A lone histidine sat in a loop at an otherwise mostly helical site on the enamine deaminase RidA from Actinomycetes, the target of this antibody Fv. Every structure and binding outcome here was predicted from a model of the interface, not measured.

Target: MSTQMPEGRISSGGPWEDRYGYARAVVAGPHVLVSGCTATVGGEVQHVGDAYQQTLTAFSIALDAVEKAGTTRADVVRTRLYVVNAGDFDAVGKAHGEIFGDVRPVCTSVQVAGLVDERMLVEVEVEAYRPVERGSDED

Starting design: VH: QVQLVQSGAEVKKPGASVKVSCKAFGYFFILYYIHWVRQAPGQGLEWVGWINPMNGDTNYAQKFQGRVTMTRDTSISTAYMELSRLRSDDTAVYYCARSSIVFMAFNIWGQGTMVTVSS VL: DIQMTQSPSSVSASVGDRVTIACRASESVSNWLNWYQQRPGKAPQLLIYAANNLQSGVPSRFSGSGSGTDFTLTINSLQPEDFATYYCQQVYDPPFTFGGGTKLEIK

Computed backbone of the complex, before any changes:
Amino acid sequence: MSTQMPEGRISSGGPWEDRYGYARAVVAGPHVLVSGCTATVGGEVQHVGDAYQQTLTAFSIALDAVEKAGTTRADVVRTRLYVVNAGDFDAVGKAHGEIFGDVRPVCTSVQVAGLVDERMLVEVEVEAYRPVERGSDED
Amino acid sequence: QVQLVQSGAEVKKPGASVKVSCKAFGYFFILYYIHWVRQAPGQGLEWVGWINPMNGDTNYAQKFQGRVTMTRDTSISTAYMELSRLRSDDTAVYYCARSSIVFMAFNIWGQGTMVTVSS
Amino acid sequence: DIQMTQSPSSVSASVGDRVTIACRASESVSNWLNWYQQRPGKAPQLLIYAANNLQSGVPSRFSGSGSGTDFTLTINSLQPEDFATYYCQQVYDPPFTFGGGTKLEIK
């Protein structure tokens, strides 16, 4: 029998997950913790030179994991943005605001010296929190 | 709740065009691909193409290239597939399906739209 | 285009049986292989993605295995609701082709 992940772990199938022993996301009680995501699809960096599009794409990957964990975009409570070029902060911030403007997570944005591939302009990190009483109730 | 709702059944004559809509609910529309898949009566599933609502990029199966156009209107979270120069063998149920870009898993499907092409 | 060959085209089985459905790609698709269940008159529903990952809400009696060109869907302890048609799909390289389907019928 093939056993891929311990309980409560979600894979996005990236080669680095197996190679370096991490999951895309972990469900830990009410917490959903999502590993850093870049705009990398099928091993290829997307939207080279475009930090706005890379931010949208990276969050699309992160929010896929949030959904797989049984939560939604509305449950996101924290984001982190790791930006390579200071000139890109506004573009990254715009993309973040479009996705989360109605959700309002806490957010940290910092400049970093680089990411694992020079074509990567931004990496994003997401945490969600599962409401204790998310039911079918009509609040 | 996350769902895709498609437009109603269509009856068309050969040579005409059809445009099917697919409205998304319960998720952030531009972050996920929309695929179109068709199924002729009694037959299997056939991938037609995808659109990325983020920027409008498309990819069509070669069989449909030149006859299919996929578009979207992000203000109403709706994707469209238009198929032109219809033939009787285009008679099928046309599904839209959402995927993330991670493994292209089609995890949400519309209810399907029957398109009948007959003279 | 990558061709997907499914076998068998149909299978008769009883509740409680173990059923195995095979899917073979004409060239390697790595682990970019999905499995779907389709009940008559309904849209397909995702069961397995990336060869062996169970979609949320799908019973644990379903499992997937394989990589490259040869893939298997296994249903352990078949239930009445599992009688349907099953499709594999490669999502490695467009066009994202499906297998021909396997109809699972009650014996």

The prefixes H: and L: mark the antibody's heavy and light chains, each numbered sequentially, and unprefixed residues belong to the target. In the starting model, H:Leu31 of CDR-H1 lay against Leu56, Ser60 and Ile99, while H:Ile101 and H:Val102 of CDR-H3 met Ile61. Glu67 made a hydrogen bond with H:Tyr32 and a salt bridge with H:Arg98.

The first mutant, H:F28I in CDR-H1, was predicted to be strongly advantageous over the start. The phenylalanine had touched Arg73, Glu98 and Ile99, whereas isoleucine reached only Arg73. Lost contacts do not explain a gain, although the ring may have been an awkward fit against these helical residues. This mutant became the current lead.

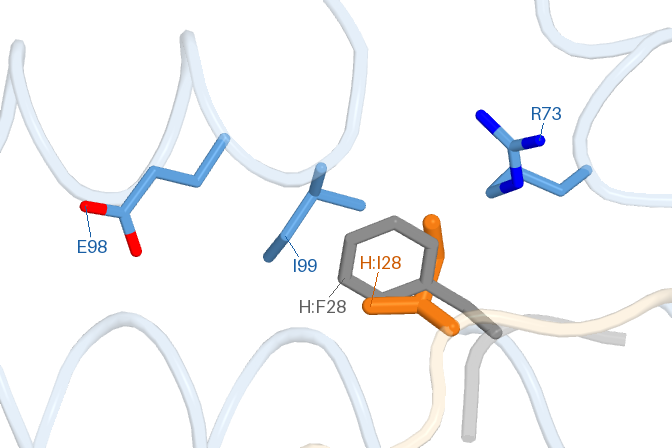
H:F28I beside Arg73, Glu98 and Ile99, with the old side chain gray, the new one orange and target residues blue. Throughout, dashed lines are the polar contacts of just the one model drawn; some don't hold up in repeat predictions, and the text doesn't count them.

For H:N55D in CDR-H2 together with L:W32K in CDR-L1, the predicted effect was positive. H:Asn55 had hydrogen-bonded to Gln53; aspartate instead rested against the loop histidine, His47, a plausible partner for a carboxylate. Neither side chain at L:32 made lasting contact with the target. Elsewhere, H:Phe103 exchanged Gly13 for Lys68. Neither substitution could be credited alone, and both were carried forward.

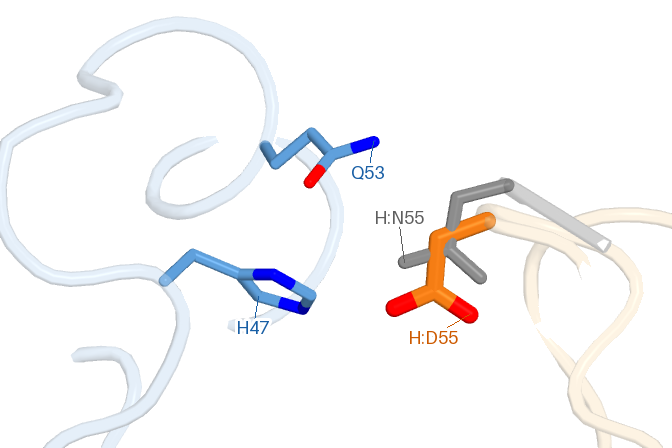
H:N55D with His47 and Gln53.

Combining H:D55Y with the framework substitution L:Y49E was predicted to be severely damaging. In the current lead, H:Asp55 touched His47 and L:Tyr49 lay against Lys68. The mutant could not be placed reliably on the target, so its contacts were unknown, including whether glutamate reached that lysine. Both substitutions were dropped.

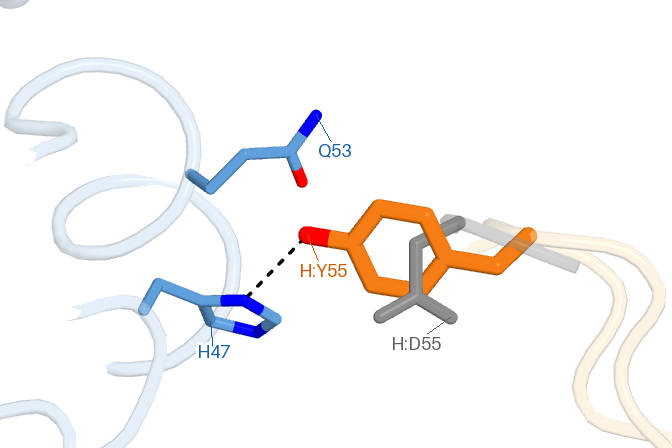
H:D55Y near His47 and Gln53.

H:M54F, in CDR-H2, had a strongly negative predicted effect and was not kept. Methionine had fitted against Gln53 and Leu56, but the mutant gave no trustworthy bound arrangement. Both side chains are hydrophobic, so the difficulty may have been shape: a flexible chain can follow a helix surface where a rigid ring cannot.

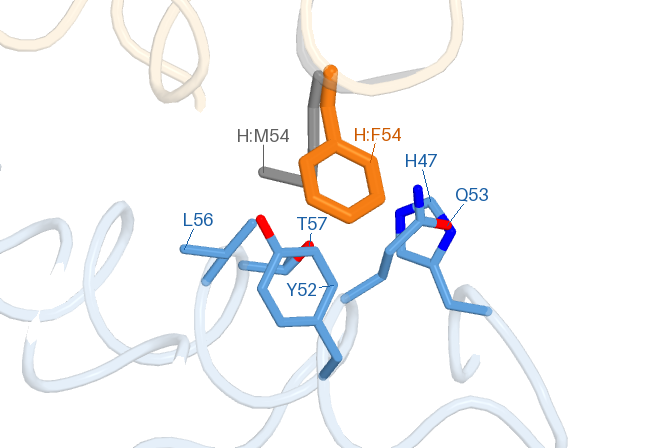
H:M54F laid onto the earlier design's pose, with His47, Tyr52, Gln53, Leu56 and Thr57.

In CDR-H3, H:A105D was predicted to be advantageous. Alanine had made no consistent contact, whereas aspartate formed a salt bridge with Lys68. It also brought a negative charge close to Asp64, which lost its hydrogen bond with H:Ser100 and its contact with H:Val102. The new ion pair presumably outweighed those costs, and the substitution joined the current lead.

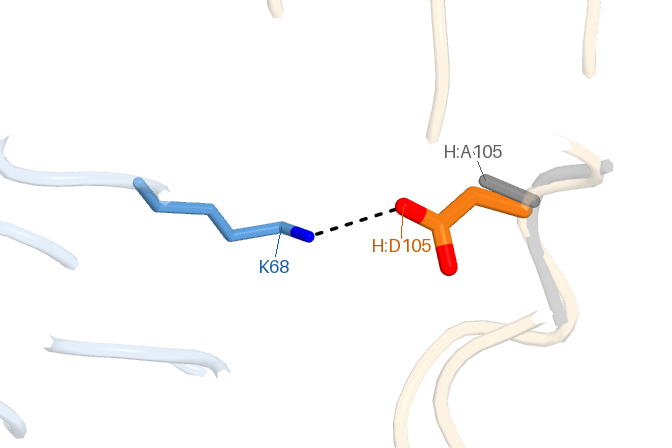
H:A105D and Lys68.

The CDR-L2 pair L:N52S and L:N53K was predicted to be tolerated, with no clear gain. Neither asparagine had engaged the target steadily. Serine did not either, and lysine merely grazed Ser11, suggesting that these positions were too peripheral to contribute much. The current lead stood.

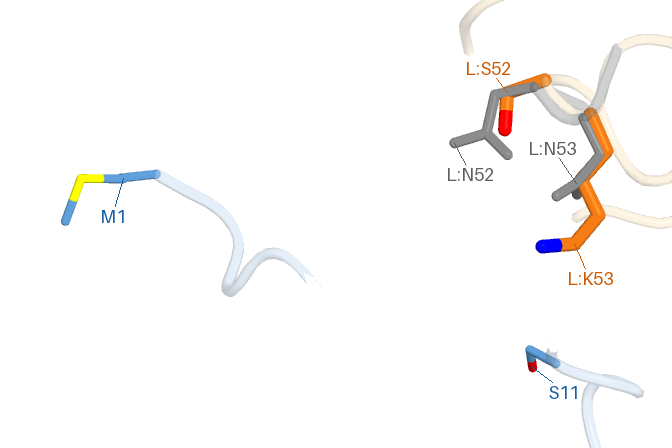
L:N52S and L:N53K, with the target's Met1 and Ser11.

When H:I28D was paired with H:R98W in CDR-H3, the predicted effect was sharply negative. Isoleucine had touched Arg73, and arginine had paired with Glu67; the mutant's placement was too uncertain to read contacts from. Tryptophan is bulky and cannot form that salt bridge, but the charge introduced at H:28 could also have been responsible. Neither was retained.

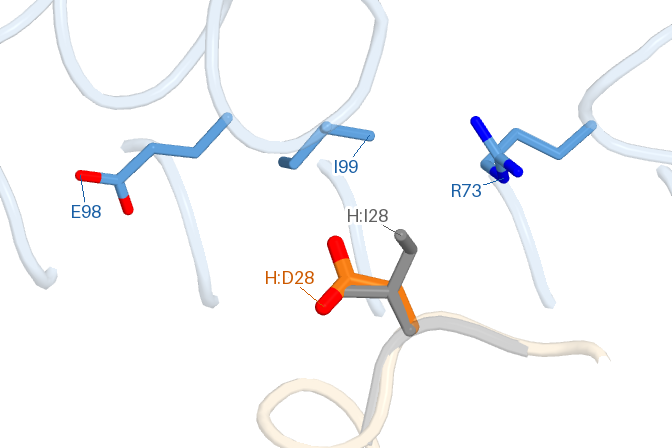
H:I28D superimposed on the earlier design's pose, beside Arg73, Glu98 and Ile99.

H:I28V had an essentially neutral predicted effect. Valine kept the contact with Arg73 despite being one carbon smaller, so a compact, branched hydrophobic side chain appeared sufficient here. The current lead kept isoleucine.

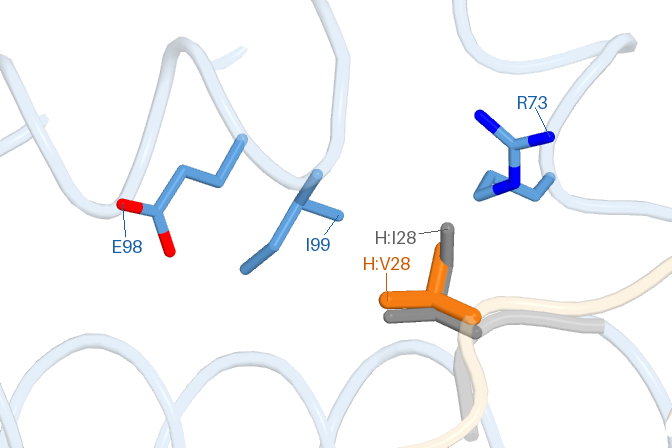
H:I28V with Arg73, Glu98 and Ile99.

L:P94L, in CDR-L3, was predicted to be tolerated but brought no benefit and was left out. Neither proline nor leucine held a contact with the target, which probably explains why the exchange mattered so little.

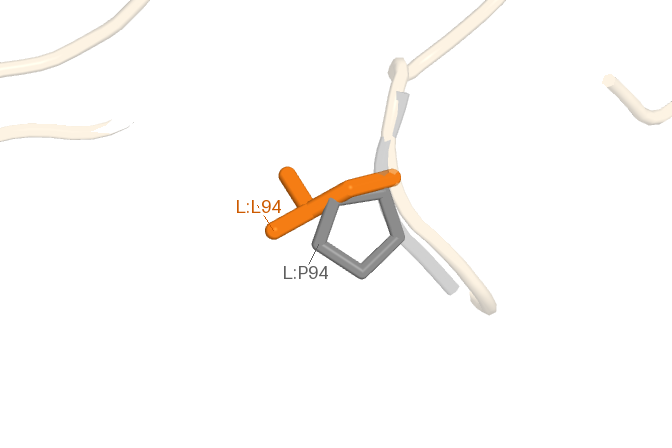
L:P94L, with no target residue near enough to be drawn.

The predicted effect of H:F103L in CDR-H3 was negative. Leucine touched Ser12 and Lys68 just as phenylalanine had, so the direct partners did not explain the decline. However, neighboring H:Val102 lost Ser12 and H:Ile30 lost Leu56, perhaps reflecting a small shift in how the antibody sat. Phenylalanine stayed.

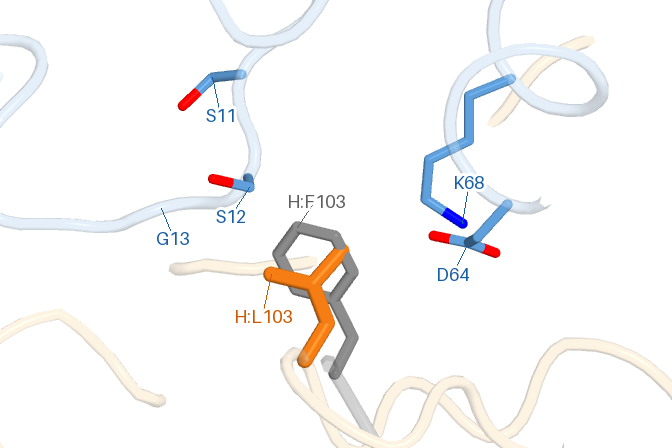
H:F103L among Ser11, Ser12, Gly13, Asp64 and Lys68.

H:I30L in CDR-H1 left predicted binding about where it was. Isoleucine had rested on Leu56, while leucine only brushed Tyr52, Leu56 and Glu98. Close contact with Leu56 from this position therefore seemed dispensable. The current lead was unchanged.

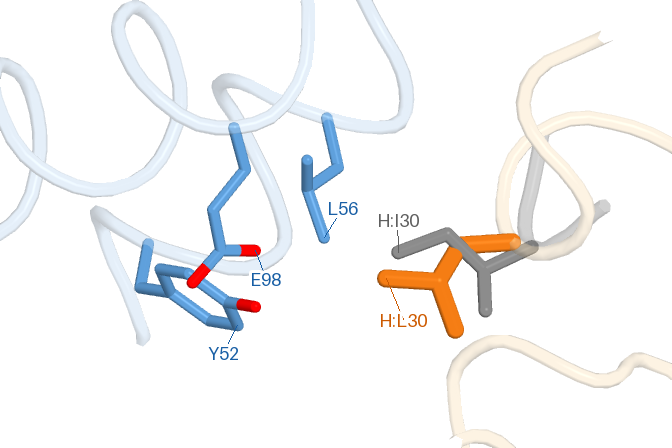
H:I30L near Tyr52, Leu56 and Glu98.

H:M54Q was predicted to be tolerated, roughly matching the current lead. There, methionine lay across His47, Gln53, Leu56 and Thr57. Glutamine stayed against Gln53 and Leu56 and made hydrogen bonds to His47, Thr57 and both the side chain and backbone of Gln53. Polar groups must shed water to form such bonds, which may be why they brought no net gain. Taken with H:M54F, this suggested that a slender, flexible shape mattered more than hydrophobicity. Methionine was retained.

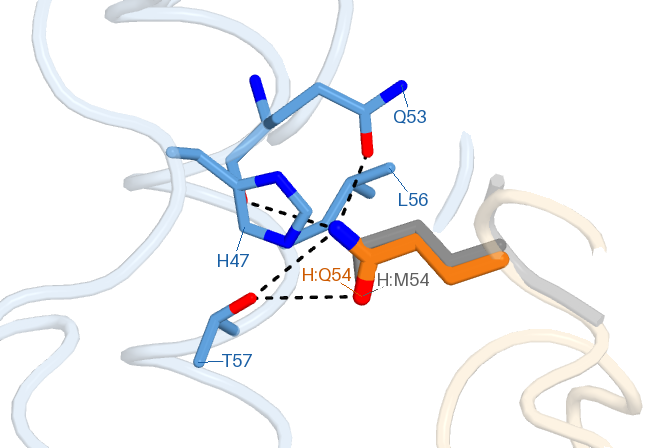
H:M54Q with His47, Gln53, Leu56 and Thr57.

Together, H:R98K and H:F103P had a neutral predicted effect and were not adopted. Lysine did not maintain arginine's salt bridge with Glu67, while proline preserved the contacts with Ser12 and Lys68. H:Tyr32 moved its hydrogen bond from Glu67 to the backbone of Ser60 and settled against that residue, and H:Ile28 gained Ile99. These adjustments may have offset the losses. H:Ile30 and H:Val102 gave up the same contacts as in the H:F103L mutant, so those losses alone were a doubtful explanation for that earlier decline.

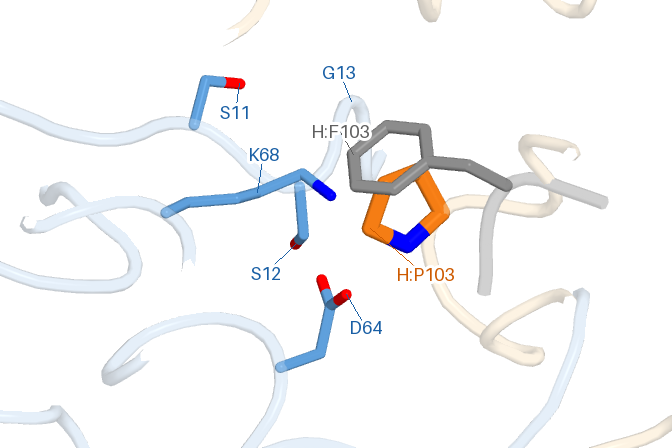
H:F103P among Ser11, Ser12, Gly13, Asp64 and Lys68.

On its own, H:D55Y was predicted to be severely damaging and was rejected. Aspartate had touched only His47, whereas tyrosine hydrogen-bonded to it and lay against both His47 and Gln53. Again H:Ile30 lost Leu56 and H:Val102 lost Ser12. The contacts did not account for so large a drop, which may have reflected added bulk or the missing negative charge. This substitution could thus have sufficed to spoil the earlier pairing with L:Y49E.

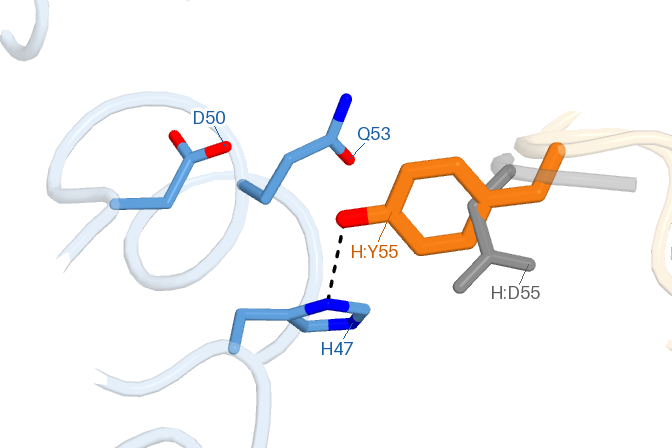
H:D55Y beside His47, Asp50 and Gln53.

The best design overall carried H:F28I, H:N55D, H:A105D and L:W32K. Its interface was modeled with confidence, and it was predicted to bind far better than the start.

Final design: VH: QVQLVQSGAEVKKPGASVKVSCKAFGYIFILYYIHWVRQAPGQGLEWVGWINPMDGDTNYAQKFQGRVTMTRDTSISTAYMELSRLRSDDTAVYYCARSSIVFMDFNIWGQGTMVTVSS VL: DIQMTQSPSSVSASVGDRVTIACRASESVSNKLNWYQQRPGKAPQLLIYAANNLQSGVPSRFSGSGSGTDFTLTINSLQPEDFATYYCQQVYDPPFTFGGGTKLEIK

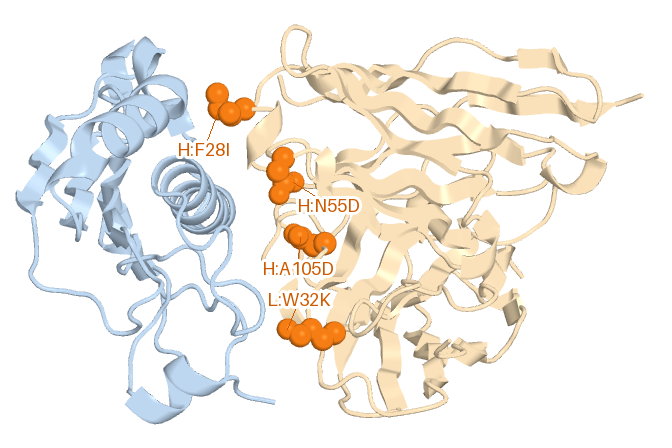
The whole final complex, with the target pale blue, the antibody pale orange and side chains that differ from the start as orange spheres.

For this target, the predictions favored an interface carried mainly by the heavy chain. Hydrophobic side chains at H:31, H:101 and H:102 covered Leu56, Ile99, Val41 and Ile61, although these antibody positions were never varied. Around them, the models preferred isoleucine or valine at H:28 against Arg73, flexible methionine or glutamine at H:54 along Gln53 and Leu56, and aspartate at H:105 to pair with Lys68. Aspartate also suited H:55 beside His47, though its advantage over asparagine was seen only alongside L:W32K. H:Tyr32 and H:Arg98 engaged Glu67, and H:Phe103 spanned Ser12 and Lys68, with lysine at H:98 and proline at H:103 tolerated as a pair. The predictions argued against aromatic rings at H:28, H:54 and H:55, leucine at H:103, and H:I28D combined with H:R98W. They appeared to reward fitting shape and charge more than simply adding contacts.